# Mutating a minibinder against a Uma2 family endonuclease from Actinomycetes

Target sequence: MAMPMQFDPLVDLDGMWTTALADRYLPLPELPQARYECTDGRLVMTPAEVGSNSFGEARLIRLLAPAAEAAGFYVYGQVNLTFGPQRWIQPDVTVLHTLPATELLP

Starting binder: IIIEIDEDEGVISIDNPEEDISREEILEVLRALAKFAKKHSKNEEEVDAVIKQIEEREKEFDKEN

The predicted pose of the binder on its target:
């Protein structure tokens, strides 16, 4: 008999998500283009439809960068920011006050 | 548009900018940057630089409208 479980990563791993589990189970087949973020081991999914706009991102970076760079900060486009094994985000635009070690960026 | 500041990690994250980013959205981002700079800047010159950018953008928007 196959295992009786209907293993559903979204349900069964809620609260337990890690970067390692994300590498193994994401993207979900039903949401292959979604943005996947994690807060305290809980997965957050943003559909791809209007979640990012590369034209708007480029305009925002161009408008923001002079002020940010004058203050000594660093501006990125889309980047994965990993704060810990169970906490990461994928902002459309990011400003950092210092260049991080490798743990904050993929 | 969603703007979040993580003061402990020293990050501003911005999600869902619109294709035609509005005047209010630009100012909101710049004000977030000013708040961020007040927290993380080591001197007043860096904070003043951001504040001047906000003032210049406000003047540009008023002139255009």
């Amino acid at each position: 008999m196959a295992m009786p479980m209907q293993f559903d990563p979204l349900v069964d791993l809620d609260g337990m998500w890690t970067t390692a589990l994300a590498d193994r189970y994401l993207p979900l087949p039903e949401l292959p283009q979604a943005r996947y973020e994690c807060t305290d081991g809980r997965l957050v999914m943003t559909p791809a439809e209007v979640g990012s706009n590369s034209f708007g991102e480029a305009r925002l970076i161009r408008l923001l960068a002079p002020a940010a760079e004058a203050a000594g900060f660093y501006v990125y486009g889309q980047v994965n920011l990993t704060f810990g094994p169970q906490r990461w985000i994928q902002p459309d635009v990011t400003v950092l006050h210092t260049l991080p070690a490798t743990e904050l960026l993929p | 548009i969603i703007i979040e500041i993580d003061e402990d990690e020293g990050v501003i994250s911005i999600d869902n900018p619109e294709e035609d980013i509005s005047r209010e959205e630009i100012l909101e981002v710049l004000r977030a940057l000013a708040k961020f700079a007040k927290k993380h800047s080591k001197n007043e010159e860096e904070v003043d630089a951001v504040i001047k950018q906000i003032e210049e953008r406000e003047k540009e928007f008023d002139k255009e409208n």

All structures and effects described here were computed by a model, and none was measured.

## 1. E9P/E19K

When E9P/E19K was introduced into the starting binder, predicted binding weakened. Both positions lay in loops. Pro9 kept the contact with target Phe83 and added Thr102, while Lys19 added a backbone hydrogen bond to target Asn53. These gains did not explain the decline, and the parent was retained.

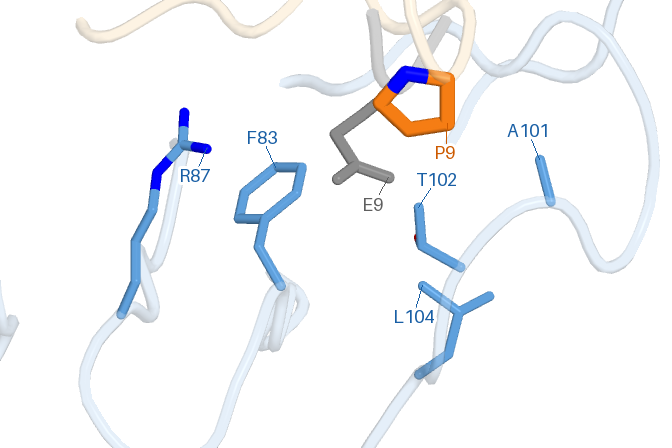
E9P near target Phe83 and Thr102, with the old side chain gray, the new one orange and target residues blue. Here and below, any dashes link polar atoms that lie close in one sampled model; the text follows the consensus of the predictions, so the two can differ.

## 2. I12L

Given I12L, the model expected improved binding. Like isoleucine, leucine in the binder's second strand packed against target Val95 and paired with its backbone. Binder Phe36 now reached Val95 too, and binder Ser41 engaged target Ala71, although contacts with target Ala67 and Ala68 were lost. Moving the side-chain branch may have let the first helix settle differently. This mutant became the parent.

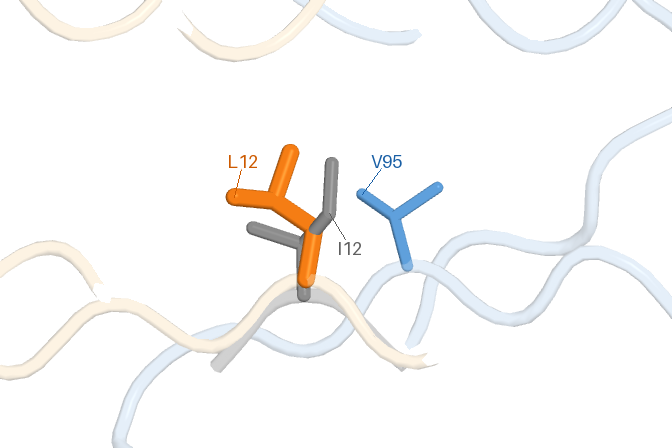
I12L beside target Val95.

## 3. E19N

For E19N, the predicted outcome was essentially unchanged affinity. Glu19 had made a backbone hydrogen bond to target Asn53, whereas Asn19 only grazed that region, suggesting that this loop contact mattered little. The parent stayed.

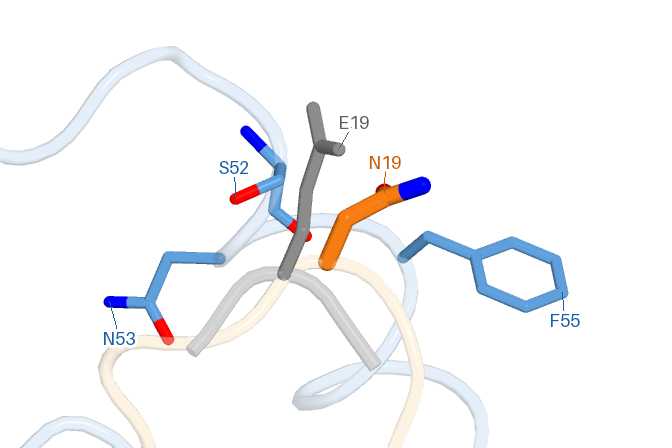
E19N near target Ser52, Asn53 and Phe55.

## 4. E19Q/L33F/F36Y/H40S

The model suggested that E19Q/L33F/F36Y/H40S hindered recognition of the target. Gln19 lost its bond to target Asn53. In the first helix, Phe33 exchanged target Ala67 for Ala68 and Val95, Tyr36 hydrogen-bonded to the backbone of target Val95 and His97, and Ser40 traded packing on His97 for a backbone bond. Binder Gly10 lost its pairing with His97, so the reshaped helix may have disturbed the neighboring strand. The mutant was dropped.

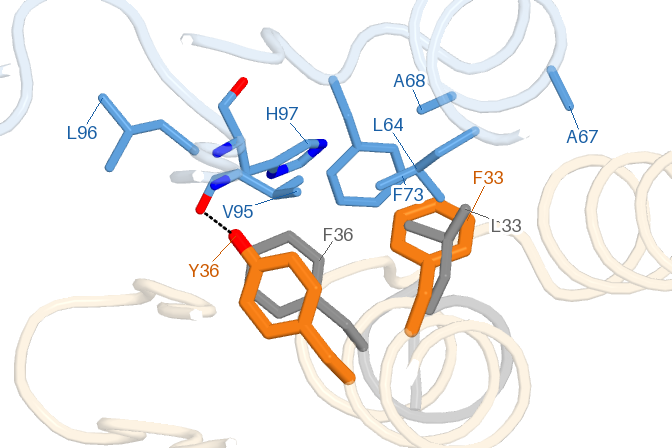
L33F and F36Y among target Leu64, Phe73, Val95 and His97.

## 5. S13T/E46A

With S13T/E46A, predicted binding improved. Thr13 packed on target Pro91 as serine had, and its branched side chain generally suits strands. In the second helix, Glu46 had lacked a stable contact, while the small, nonpolar Ala46 sat against target Ala70 and Ala71. Either mutation could have helped, and both were carried forward.

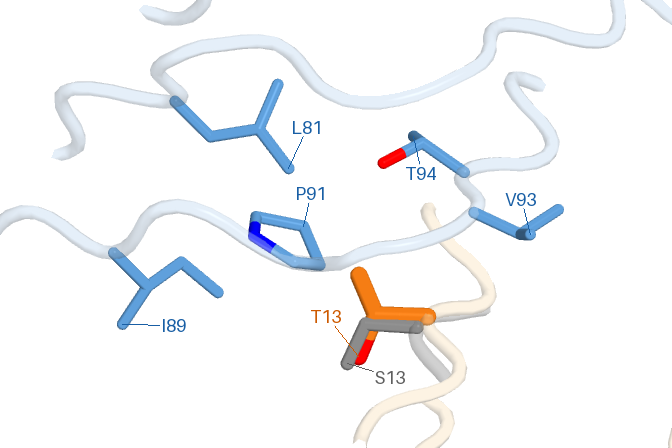
S13T near target Ile89, Pro91 and Val93.

## 6. D15E/P17H/E18H/A46Y

Given D15E/P17H/E18H/A46Y, the model expected diminished binding. At the end of the second strand, Glu15 kept the salt bridge to target Arg35 but lost Pro91 and Asp92. His17 gave up proline's packing on target Gly56, Glu57, Leu60 and Asp92 for a hydrogen bond to the Val50 backbone. His18 remained peripheral, and Tyr46 lost target Ala71. The reduced packing plausibly hurt, and the parent stood.

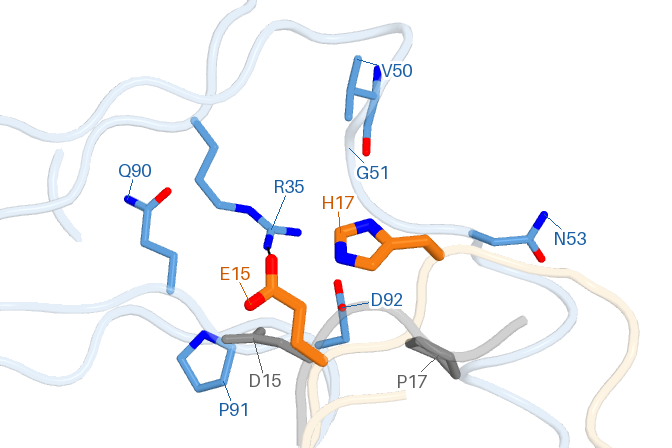
D15E and P17H near target Arg35, Val50 and Asp92.

## 7. I21D/L30T/H40Y/N43Y

For I21D/L30T/H40Y/N43Y, the prediction was a loss of affinity. Loop residue Asp21 abandoned packing on target Gly56 and Leu60 and took over binder Asp20's salt bridge to target Arg59. Thr30, in the first helix, lost target Leu63. Tyr40 kept histidine's partners, while Tyr43 traded a bond to the target's Ala70 backbone for packing on Ala71 and Gly72. Removing two hydrophobic side chains was a likely cost, and the mutant was discarded.

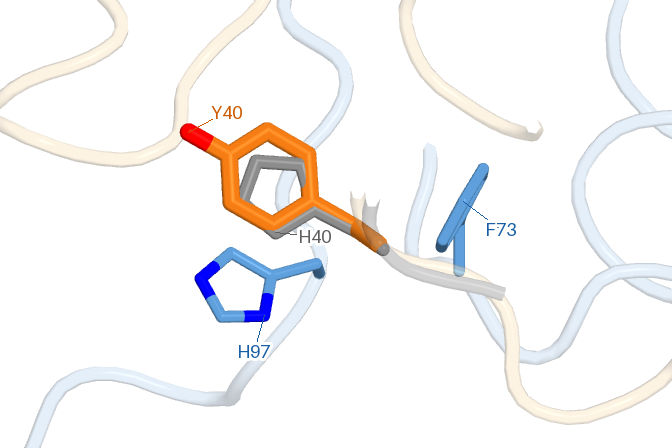
H40Y beside target Phe73 and His97.

## 8. D15H/I26M/F36W/Q53R

The model suggested that D15H/I26M/F36W/Q53R strongly hindered recognition. His15 hydrogen-bonded to target Glu37 but lost the Arg35 salt bridge and the bond to Asp92. On the helices, Met26 and Trp36 kept their predecessors' partners, and Arg53 found no lasting contact. The missing salt bridge was one suspect, though no mutation was isolated. The parent was kept.

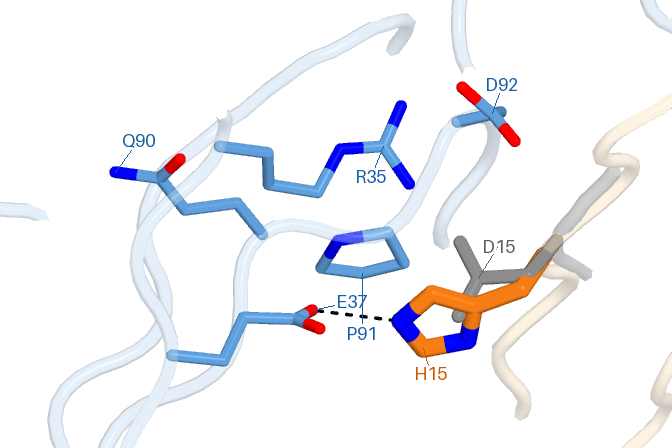
D15H near target Arg35, Glu37 and Asp92.

## 9. E9H/L12I/L33K/R57V

When E9H/L12I/L33K/R57V was introduced, predicted binding fell sharply, and the model could not place the binder reliably. In the parent, Glu9 had touched target Phe83, Leu12 had paired with Val95, and Arg57 had only brushed Leu63. Leu33 had packed against target Leu64, Ala68 and Phe73, so lysine there probably put a charge into a hydrophobic patch. The mutant was dropped.

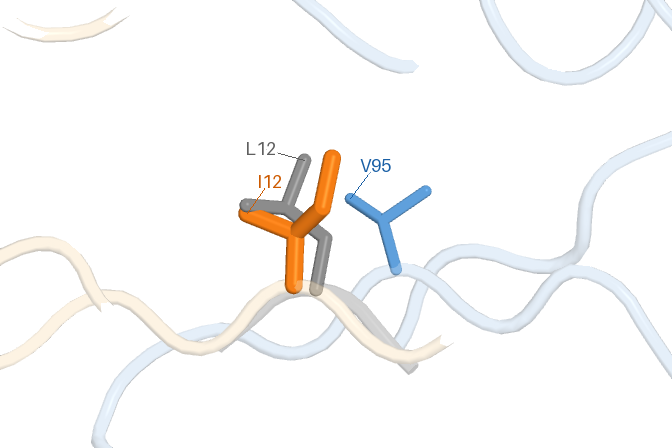
L12I beside target Val95.

## 10. D15E/E18Y/I21V/L33K

Given D15E/E18Y/I21V/L33K, the model expected greatly diminished binding, and the binder's placement was again uncertain. The mutations affected the salt-bridging Asp15, the peripheral Glu18, and the hydrophobic contacts of Ile21 and Leu33. Sharing L33K with the previous mutant strengthened the suspicion against that lysine without proving it. The parent remained.

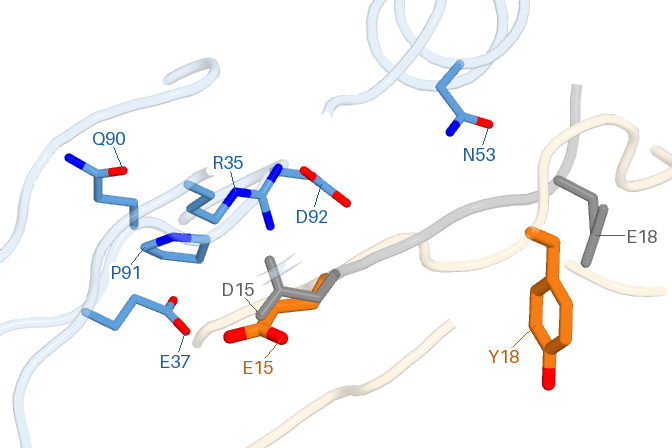
D15E and E18Y near target Arg35, Asn53 and Asp92.

## 11. D20E

For D20E, no real change in affinity was predicted. The longer acid preserved this loop's salt bridge to target Arg59, whose flexible side chain could presumably accommodate either length. The parent kept Asp20.

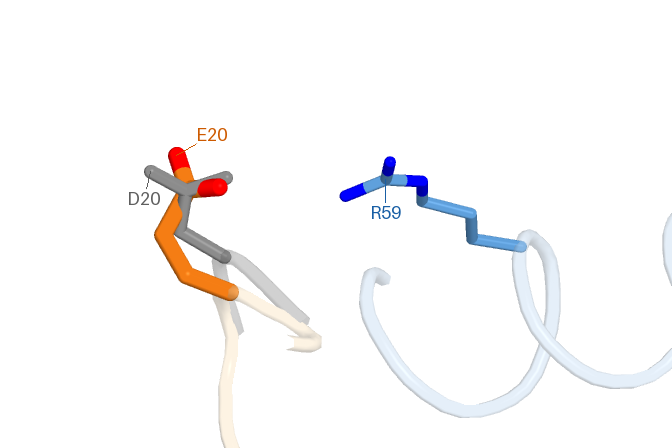
D20E beside target Arg59.

## 12. D6E/E9Y/N16G/H40Y

The model suggested that D6E/E9Y/N16G/H40Y enhanced recognition. In the first strand, Glu6 kept the salt bridge to target Arg87 and also reached Phe83. Tyr9 retained packing on Phe83, hydrogen-bonded to its backbone and added target Leu104. Gly16 preserved the backbone bond to target Asp92, and Tyr40 still lay against target Phe73 and His97. Fuller coverage of Phe83 was a plausible cause, though the four mutations were not separated. All entered the new parent.

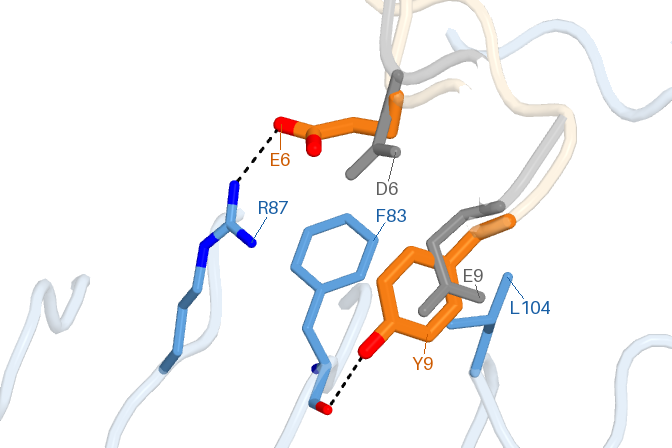
E9Y and D6E around target Phe83, Arg87 and Leu104.

## 13. E6D/Y9V/D20F/Q53W

With E6D/Y9V/D20F/Q53W, predicted binding weakened. Asp6 held target Arg87 but no longer reached Phe83, and Val9 lost tyrosine's hydrogen bond and its contact with target Leu104. Phe20 lost target Phe55 and Arg59, while Trp53 gained Leu63 and Ala67. The result was consistent with a benefit from longer side chains at binder positions 6 and 9. The parent stayed.

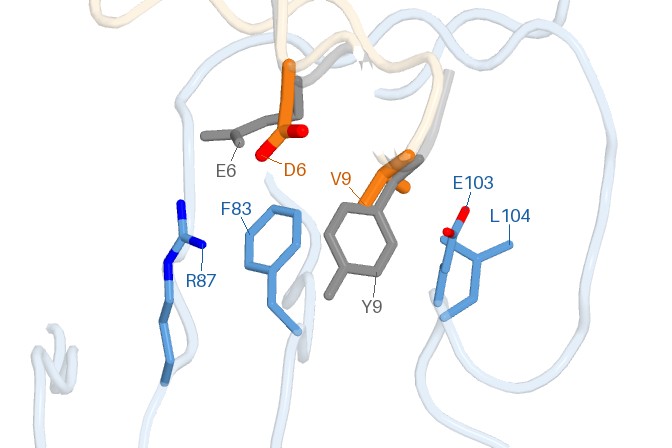
Y9V and E6D around target Phe83, Arg87 and Leu104.

## 14. E6S/D15N/Y40L/A46M

Given E6S/D15N/Y40L/A46M, the model expected much weaker binding. Ser6 lost target Phe83 and Arg87. Asn15 bonded to the target's Asp92 backbone but could not form a salt bridge with Arg35. Leu40 kept tyrosine's partners, and Met46 lost target Ala70. Binder Asp20's bridge also disappeared, so the combined loss of charge pairs may have driven the decline. The mutant was discarded.

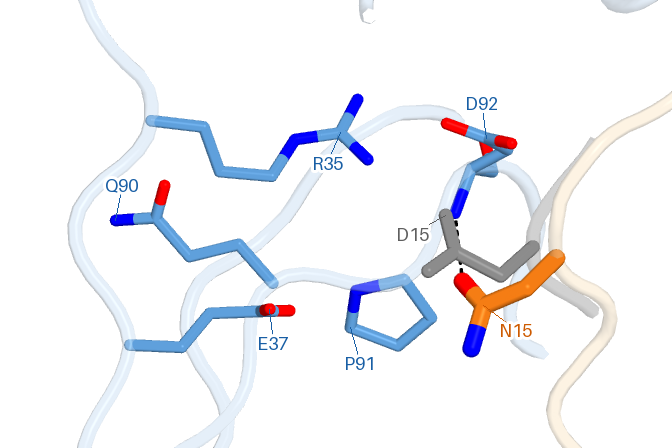
D15N near target Arg35, Glu37 and Asp92.

## 15. E6K/Y9T

For E6K/Y9T, the predicted outcome was lower affinity. Lys6 packed on target Phe83 and Ile89 but placed a positive charge near Arg87, which paired with binder Asp8 instead. Thr9 kept only the Phe83 packing. Charge repulsion and the missing aromatic ring could both have contributed, and the parent was retained.

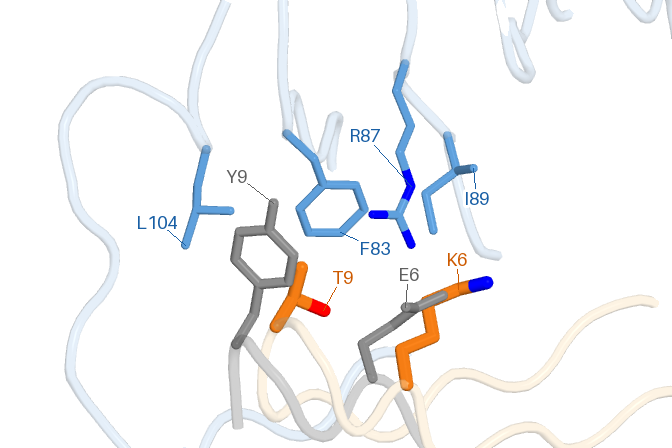
Y9T and E6K near target Phe83, Arg87 and Ile89.

## 16. L12K/D15P/P17K/Q53L

The model suggested that L12K/D15P/P17K/Q53L severely hindered recognition, and it found no dependable binding arrangement. Lys12 put a charge where leucine had met target Val95. Pro15 removed both the acid facing target Arg35 and a backbone NH. Lys17 replaced the proline against target Gly56, while position 53 had been marginal. Disruption of the binder's pairing strand was a reasonable inference, and the mutant was dropped.

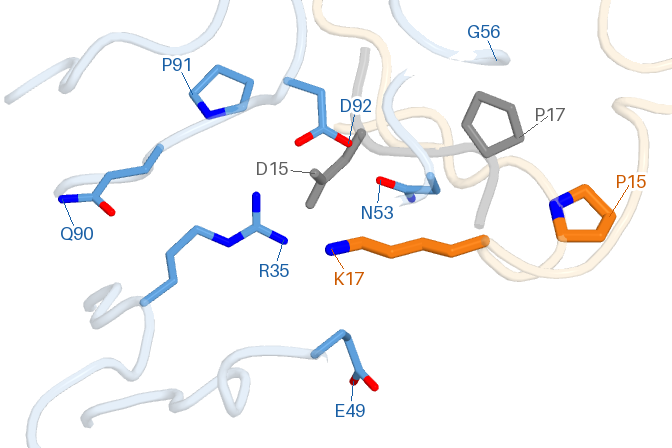
P17K and D15P, laid onto the parent's pose, near target Arg35, Gly56 and Asp92.

## 17. E18T/D20W

When E18T/D20W was introduced, predicted binding was left essentially unchanged. Thr18, like glutamate, only skimmed target Asn53. Trp20 lost the contact with target Phe55 and the Arg59 salt bridge but still packed on that arginine, suggesting that this bridge was dispensable. The parent stood.

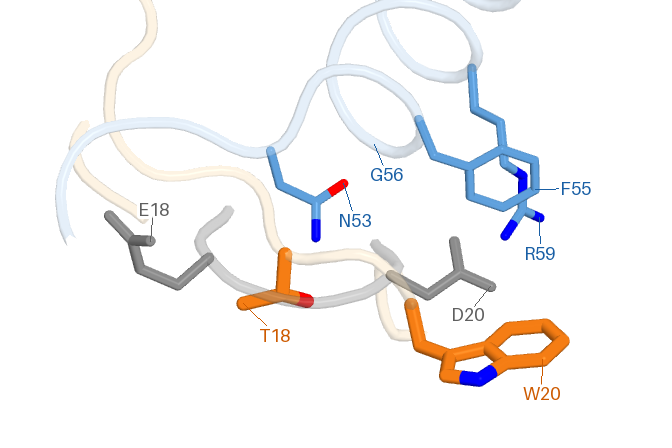
D20W and E18T near target Asn53, Phe55 and Arg59.

## The best design

The best design was mutant 12, which carried D6E/E9Y/I12L/S13T/N16G/H40Y/E46A relative to the start. It was predicted to bind far better than the starting binder, with a confidently modelled interface.

Final binder: IIIEIEEDYGVLTIDGPEEDISREEILEVLRALAKFAKKYSKNEEAVDAVIKQIEEREKEFDKEN

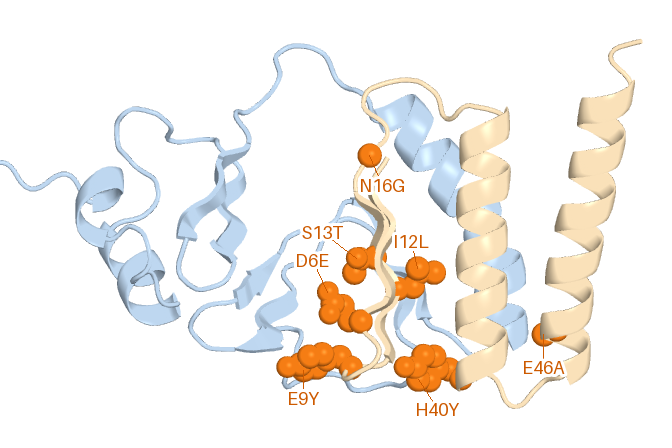
The final complex, with the target pale blue, the binder pale orange and the side chains that differ from the start as orange spheres.

## What the predictions favored

The predictions favored a binder strand whose Gly10, Leu12 and Ile14 paired with the backbone of target His97, Val95, Val93 and Asp92. Leucine over isoleucine at position 12 was the only gain traced to a single mutation. Alongside the strand, hydrophobic binder residues at 26, 29, 30, 33, 36 and 40 covered target Leu60, Leu63, Leu64 and Phe73, and a small Ala46 fitted against target Ala70 and Ala71.

The favored design also placed Glu6 against target Arg87, Asp15 against Arg35, and the aromatic Tyr9 against Phe83 and Leu104. Binder loop positions 18 to 20 tolerated several substitutions.

The models argued against lysine at binder positions 6, 12 or 33, polar replacements for Ile21 and Leu30, small residues in place of Tyr9, and any replacement tried for Asp15. Each of these came with other mutations, so the individual warnings remained inferences.